Student: This site sets acidic side chains among tyrosines and other hydrophobic groups, across a helix and a neighboring strand. How does a binder cover the greasy parts without burying a charge unpartnered? The target is an Lrp/AsnC family transcriptional regulator from Rhizobiaceae, and the binder is a nanobody, numbered sequentially along its chain.

Target: MICVFVQLQCRPGTAYDVADRLYEREICSELYSTSGEFDLMAKIYMPEGTDVGHFINNKVLDIDGIVRSLTTMTFKAF

Starting nanobody: QVQLQESGGGLVQSGGSLRLSCAASRNISDMVLMGWYRQAPGNQRELVASIQQTGSVSYVDSVKGRFTISRDIAENTVYLQMNSLNPEDTAVYYCKGLFAEGSLILPYWGKGTQVTVSS

This is the structural model for those sequences.
Amino acid sequence: MICVFVQLQCRPGTAYDVADRLYEREICSELYSTSGEFDLMAKIYMPEGTDVGHFINNKVLDIDGIVRSLTTMTFKAF
Amino acid sequence: QVQLQESGGGLVQSGGSLRLSCAASRNISDMVLMGWYRQAPGNQRELVASIQQTGSVSYVDSVKGRFTISRDIAENTVYLQMNSLNPEDTAVYYCKGLFAEGSLILPYWGKGTQVTVSS
């Protein structure tokens, strides 16, 4: 499994609706409310060999309310 | 850990009304969002109505003006008042809640209650 973190900036008043959509689509294992420039941080697992950019564009970024995102890839733990 | 229990489903004639209840095992003042989904046989589960922590409500277009979502914080319960029911409203209705545990947002689902609208 590949693990990525996706930070999402949402339009005012939409963050909880976006959170609901993420869980309804069953794409995140953990979802956090955050402060600063982003409103949500999602922990997302996907199969080995998945095109991460394609997956995020198709499964995450088409949710209404998302303004921008930042995807952070992970490596094996130290 | 949150448990959600739906009640109030049943058989009703077209044009009739039902009120669904969703009792939560945790204080619903701590929810960030609660809502109702429904699933008819052969269809995908769809959002029907939701209520945010702020009290802000949202509805799918097909139920606007007919359904009302509300909450009773003292009873730890969210309601769906369904009026002017028609056979297309026949489905299993699920309660869903998003609750905060620290910074973590966690989803919980009820087991569902059947609503059947006869013509």

Tutor: Every structure and binding effect here is computed, not measured. Initially, the nanobody's CDR1, framework and CDR3 meet the target helix running through Y16, D20 and E24, while CDR3 also pairs with the target strand at L31 and S33. We compare each mutant with the incumbent, the best design so far.

Student: What happens with S103D and L106H in CDR3?

Tutor: They give a large predicted loss. The binder's S103 makes a backbone hydrogen bond with target S33, while its L106 only grazes target Y23. The mutant has no reliable pose, so its contacts are unknown.

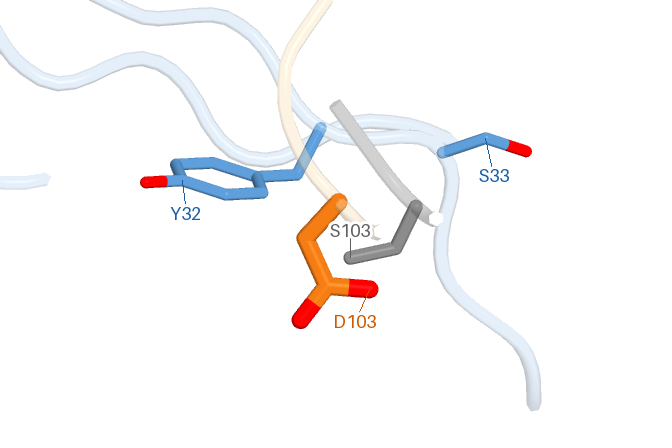
S103D overlaid on the earlier pose near target Y32 and S33, with the old side chain gray, the new one orange and target residues blue. Dashes in these pictures mark polar contacts in a single prediction; the description keeps to bonds found in a majority of the models.

Student: And S103P, L104R and P107E?

Tutor: That mutant is predicted to bind far worse, with no dependable pose. The binder's L104 and P107 normally rest on target Y32 and Y23. Proline lacks a backbone NH and could disrupt strand pairing at 103, but nothing isolates that effect.

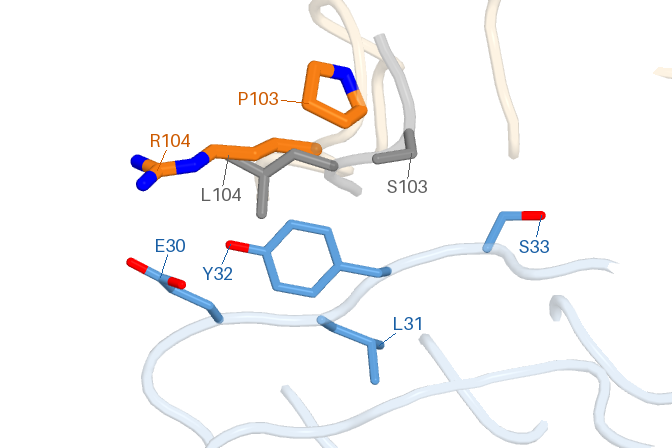
S103P and L104R overlaid on the earlier pose beside target E30 through S33.

Student: What about L33I in CDR1 with L98A in CDR3?

Tutor: The calculation strongly disfavors them and settles on no pose. L33 covers target Y16 and D20, and L98 covers target A19 and D20. Reshaping one leucine and shortening the other may leave the helix poorly covered.

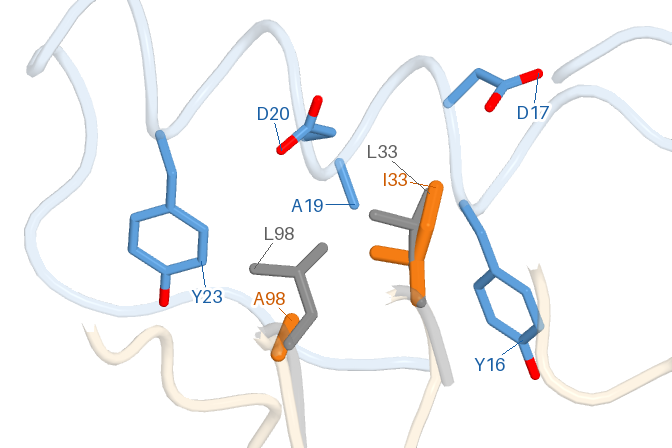
L33I and L98A overlaid on the earlier pose near target Y16, A19 and D20.

Student: How do K96N and I105L fare?

Tutor: They come out far behind in the prediction, without a trustworthy pose. Asparagine cannot replace K96's salt bridge to target D20. I105 lies against target S33 and hydrogen-bonds through its backbone to target Y23 and L31, so either change could matter.

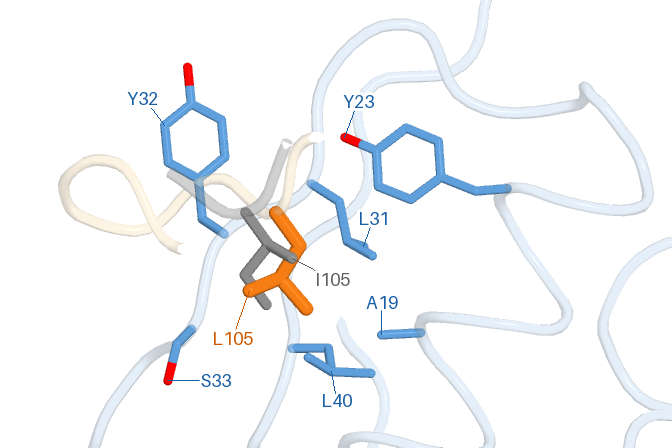
I105L overlaid on the earlier pose among target Y23, L31 and S33.

Student: Suppose we take I105D with P107V.

Tutor: The prediction is about level, but the nanobody binds in a different pose. Both positions leave target Y23 to lie against target L61, with D105 pairing its backbone to target S69 and V107 to target V67. This doesn't show that the original site accepts aspartate, and the incumbent stays.

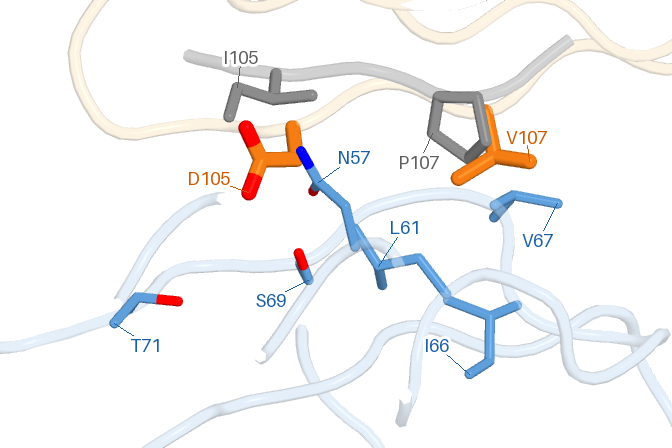
I105D and P107V near target L61, V67 and S69, with the old binder laid onto the new pose.

Student: What about S103L, I105W and P107Y?

Tutor: They are computed to be highly unfavorable, and the pose is uncertain. All three add bulk where CDR3 meets target S33, L31 and Y23, so crowding is one possibility.

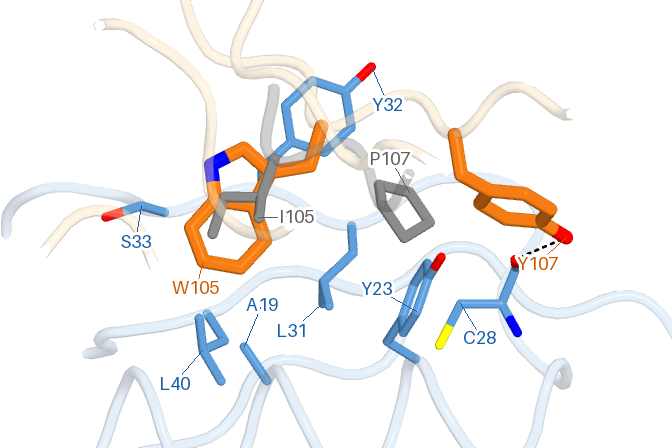
I105W and P107Y near target Y23, L31 and S33.

Student: And L33W with Q52T in CDR2?

Tutor: The predicted loss is large, with no convincing placement. Tryptophan may not fit the leucine's space over target Y16 and D20, and threonine shortens a side chain that just reaches target G13, Y16 and D17.

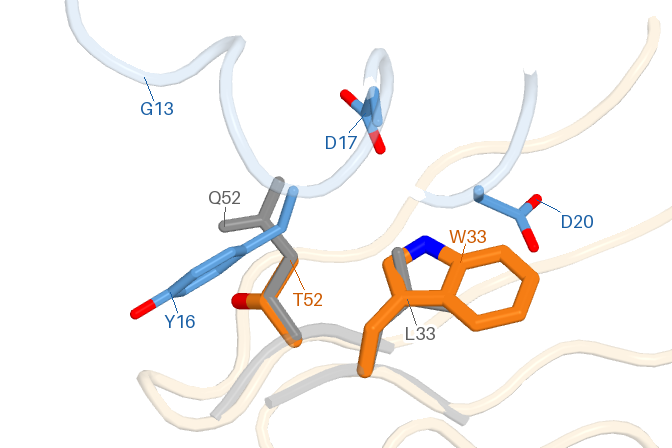
L33W and Q52T overlaid on the earlier pose near target G13, Y16, D17 and D20.

Student: How about V32M, Q52L and S103W?

Tutor: This mutant is predicted to bind worse. It lengthens the binder's V32, which touches target Y16, removes Q52's amide and puts a large ring at the pairing with target S33. Without a reliable pose, the cause stays open.

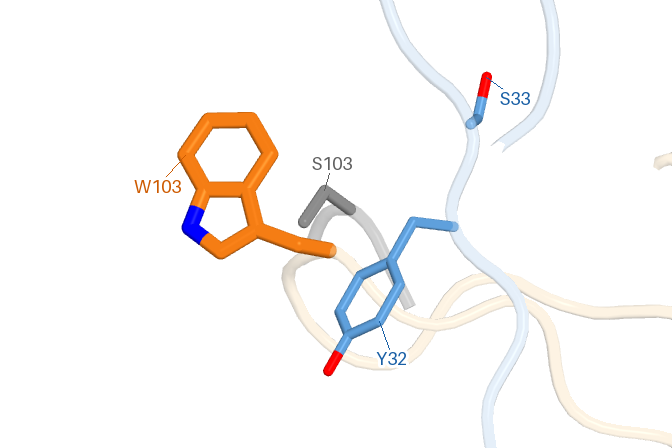
S103W beside target Y32 and S33.

Student: What do S50R in CDR2 and L104F do?

Tutor: They come out behind in the prediction. Arginine might seem suited to target D17, which S50 brushes, and phenylalanine to target Y32, which L104 touches. No credible pose supports either pairing, though.

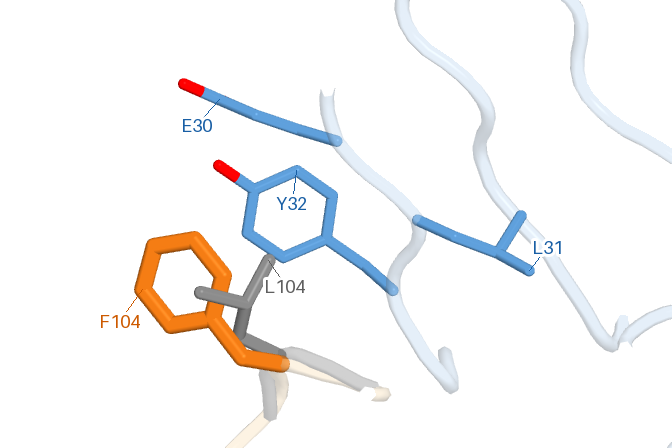
L104F near target E30, L31 and Y32.

Student: And S103L with P107R?

Tutor: They are heavily disfavored by the calculation, and the pose is unresolved. Serine and proline may help shape CDR3 for its contacts with target S33 and Y23, though their roles can't be separated here.

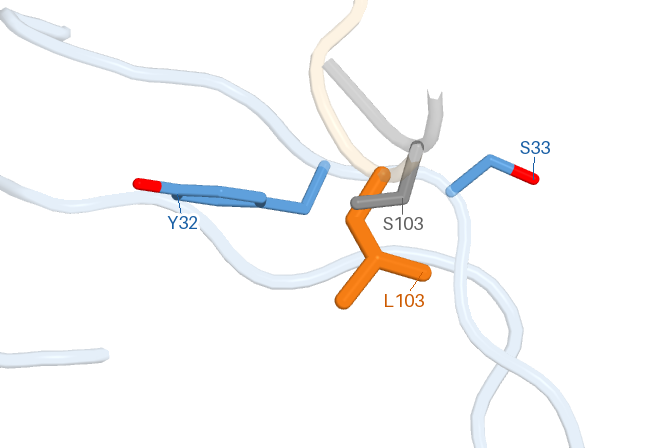
S103L next to target Y32 and S33.

Student: What of V32N, L104F and I105L?

Tutor: The prediction puts them far behind, with no firm pose. A polar amide replaces valine at target Y16, and both strand-facing residues change shape. Isoleucine's branching favors extended backbone, so leucine may be a less conservative substitute than it looks.

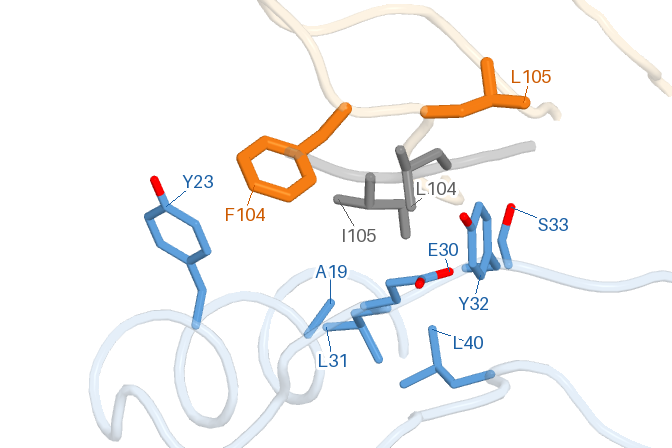
I105L and L104F near target Y23, E30, L31 and Y32.

Student: What about T54S in CDR2 with L104R?

Tutor: This is a predicted gain, and the mutant becomes the incumbent. R104 keeps the leucine's contact with target Y32 and extends to target E30, while framework Y37 gains a hydrogen bond to target R21. Arginine plausibly suits an aromatic beside an acid, though no salt bridge appears. Position 54 makes no lasting contact either way, but its contribution can't be excluded.

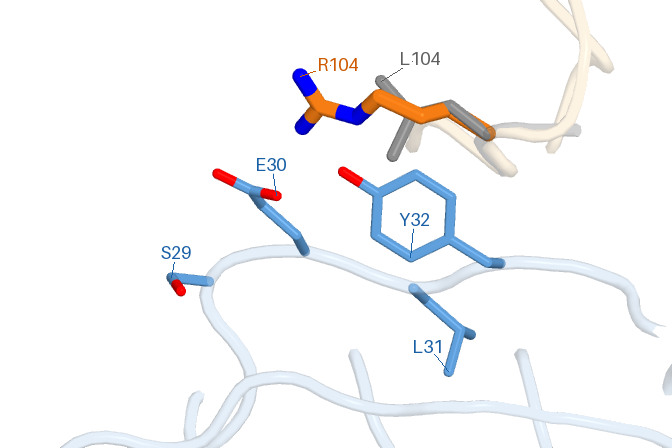
L104R alongside target S29 through Y32.

Student: From there, S50T and I105T?

Tutor: They are predicted to bind much worse, and no pose holds up. Threonine keeps isoleucine's branching but offers less hydrophobic surface to target L31 and S33. That may matter more than the change at S50, which scarcely reaches target D17.

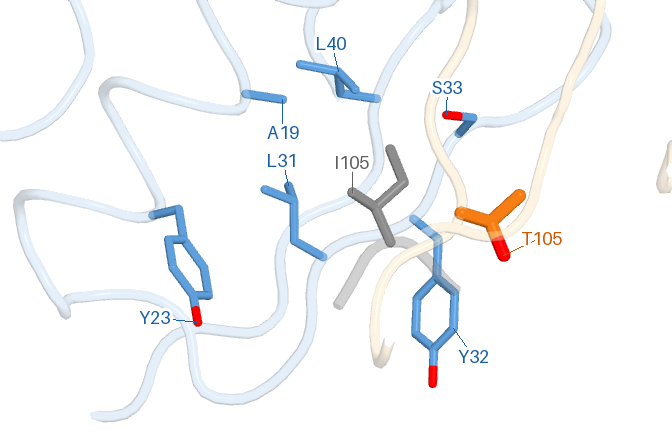
I105T among target Y23, L31 and S33.

Student: And V32A, M34V and Q52Y?

Tutor: The trio is computed to be unfavorable. In the incumbent, Q52 lies on target Y16 and hydrogen-bonds to target D17 and the backbone of target G13; tyrosine keeps only the D17 contact. The binder's L33 also loses target Y16, though A32 still touches it and I105 gains target Y32. Position 34 has no steady contact. Thinner coverage around the helix may explain the result.

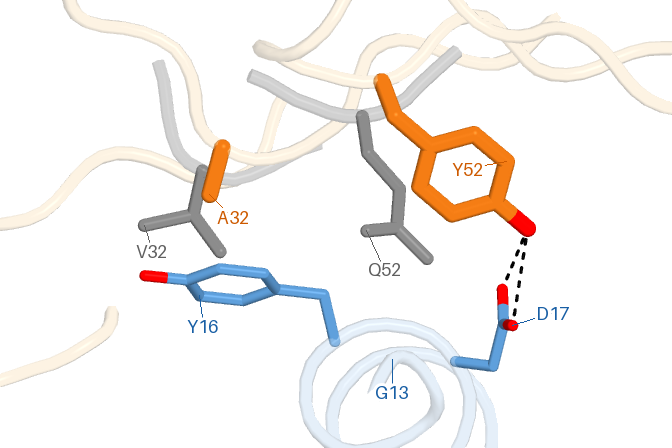
Q52Y and V32A near target G13, Y16 and D17.

Student: What about V32A with A100L in CDR3?

Tutor: The calculation favors this pair, and both carry forward. A32 still meets target Y16, L100 lightly touches target Y16 and S33 where alanine had no steady contact, and I105 gains target Y32. Meanwhile Q52 leaves target Y16, and K96 loses its hydrogen bond to target D20's backbone. These mixed changes don't clearly explain the gain.

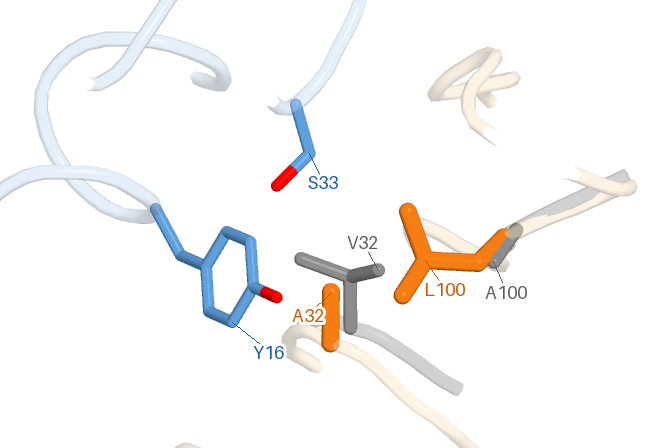
V32A and A100L near target Y16 and S33.

Student: And D30N in CDR1, with Q53D and S58K in CDR2?

Tutor: They come out ahead in the prediction, giving a new incumbent. None of the old residues holds a steady contact. Now D53 rests on target Y16 and K58 just reaches target D17, while N30 stays clear. Extra tyrosine coverage and a more positive charge near an acidic helix may both help.

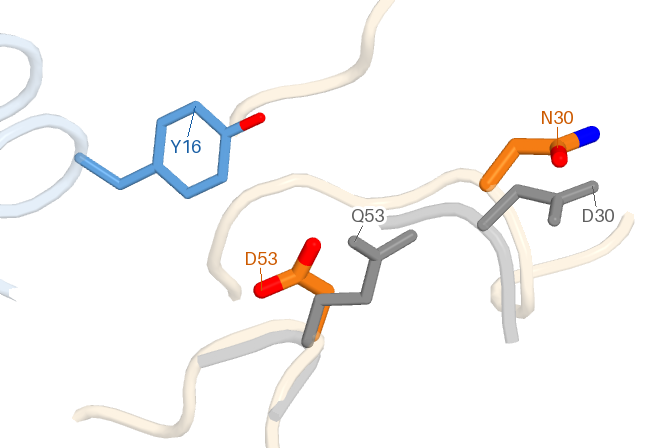
Q53D and D30N with target Y16.

Student: How do L100G and I105Y compare?

Tutor: They bring a large predicted loss. Y105 keeps isoleucine's backbone bonds and its contacts with target Y16, L31, Y32 and S33, and adds target L40. Framework Y37 and R45 and CDR1's L33 gain contacts too, but G100 loses its light touch and L98 slips off target D20. More contacts need not mean a better fit: the ring may be too bulky, or glycine may loosen the loop.

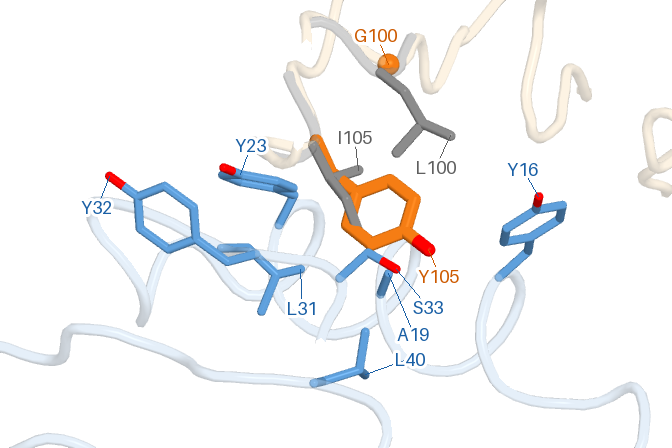
I105Y and L100G near target Y16, Y23, S33 and L40.

Student: What about A32V, L33N and I105V?

Tutor: They are strongly disfavored by the calculation. V32 still touches target Y16, but V105 no longer does, and D53 leaves it too. N33 trades leucine's packing on target Y16 and D20 for hydrogen bonds to target D17 and D20. Y37 shifts its hydrogen bond from target D20 to E24, and R45 loses its salt bridge to that glutamate. New contacts, K58 with target D17 and L98 with target Y16, apparently don't compensate.

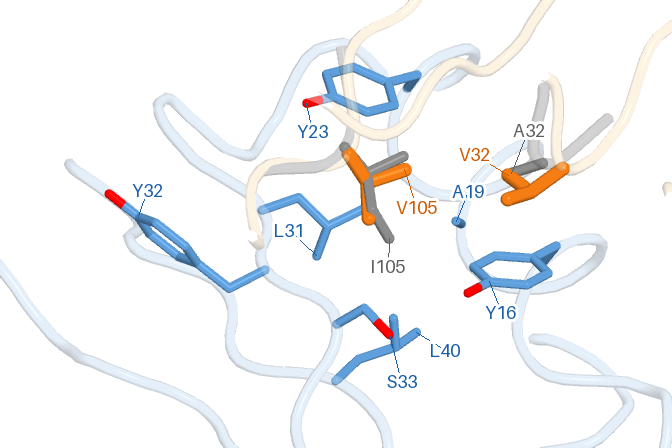
I105V and A32V near target Y16, L31, Y32 and S33.

Student: And L33K with P107E?

Tutor: This mutant is predicted to bind far worse. K33 forms salt bridges with target D17 and D20, and K58 gains one with target D17, but K33 gives up target Y16, as does D53, and R45's bridge to target E24 goes. E107 still touches target Y23 while bringing a like charge near target D20. Repulsion and lost hydrophobic cover probably outweigh the new ion pairs.

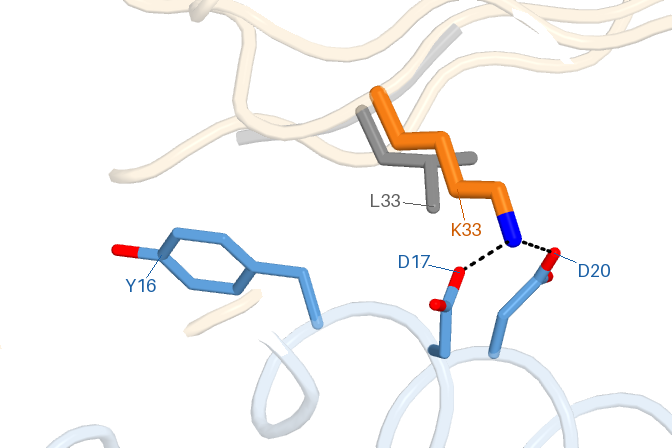
L33K beside target Y16, D17 and D20.

Student: So which design is best overall?

Tutor: The one carrying D30N, V32A, Q53D, T54S, S58K, A100L and L104R. It is predicted to bind far better than the start, with a confidently modelled interface.

Final nanobody: QVQLQESGGGLVQSGGSLRLSCAASRNISNMALMGWYRQAPGNQRELVASIQDSGSVKYVDSVKGRFTISRDIAENTVYLQMNSLNPEDTAVYYCKGLFLEGSRILPYWGKGTQVTVSS

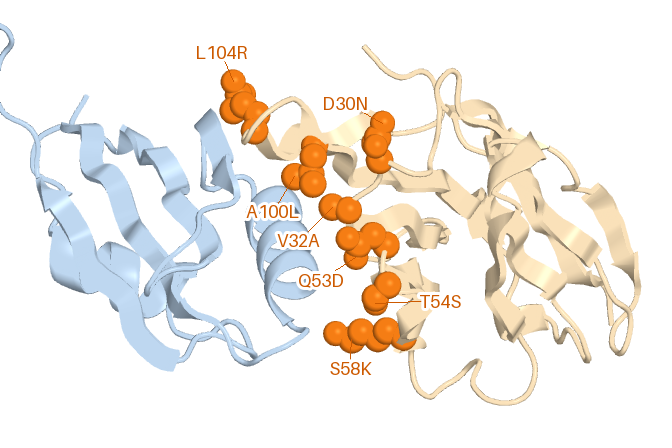
The whole final complex, target pale blue and binder pale orange, with side chains that differ from the start as orange spheres.

Student: What does this target want from a binder?

Tutor: The predictions favor nonpolar cover over the helix, with polar partners around it. The binder's A32, L33 and D53 meet target Y16, and L98 covers target A19 and D20. K96 and Y37 engage target D20, R45 pairs with target E24, and Q52 hydrogen-bonds to target G13 and D17.

They also favor CDR3 pairing with the target strand through a small S103 and a branched, hydrophobic I105, with R104 across target E30 and Y32 and P107 on target Y23. The computed gains leave L33, S103, I105 and P107 intact. Avoid trading L33 for a polar or bulky residue, resizing I105, or placing an acid near target D20. Since mutations always come in groups, these preferences remain inferences.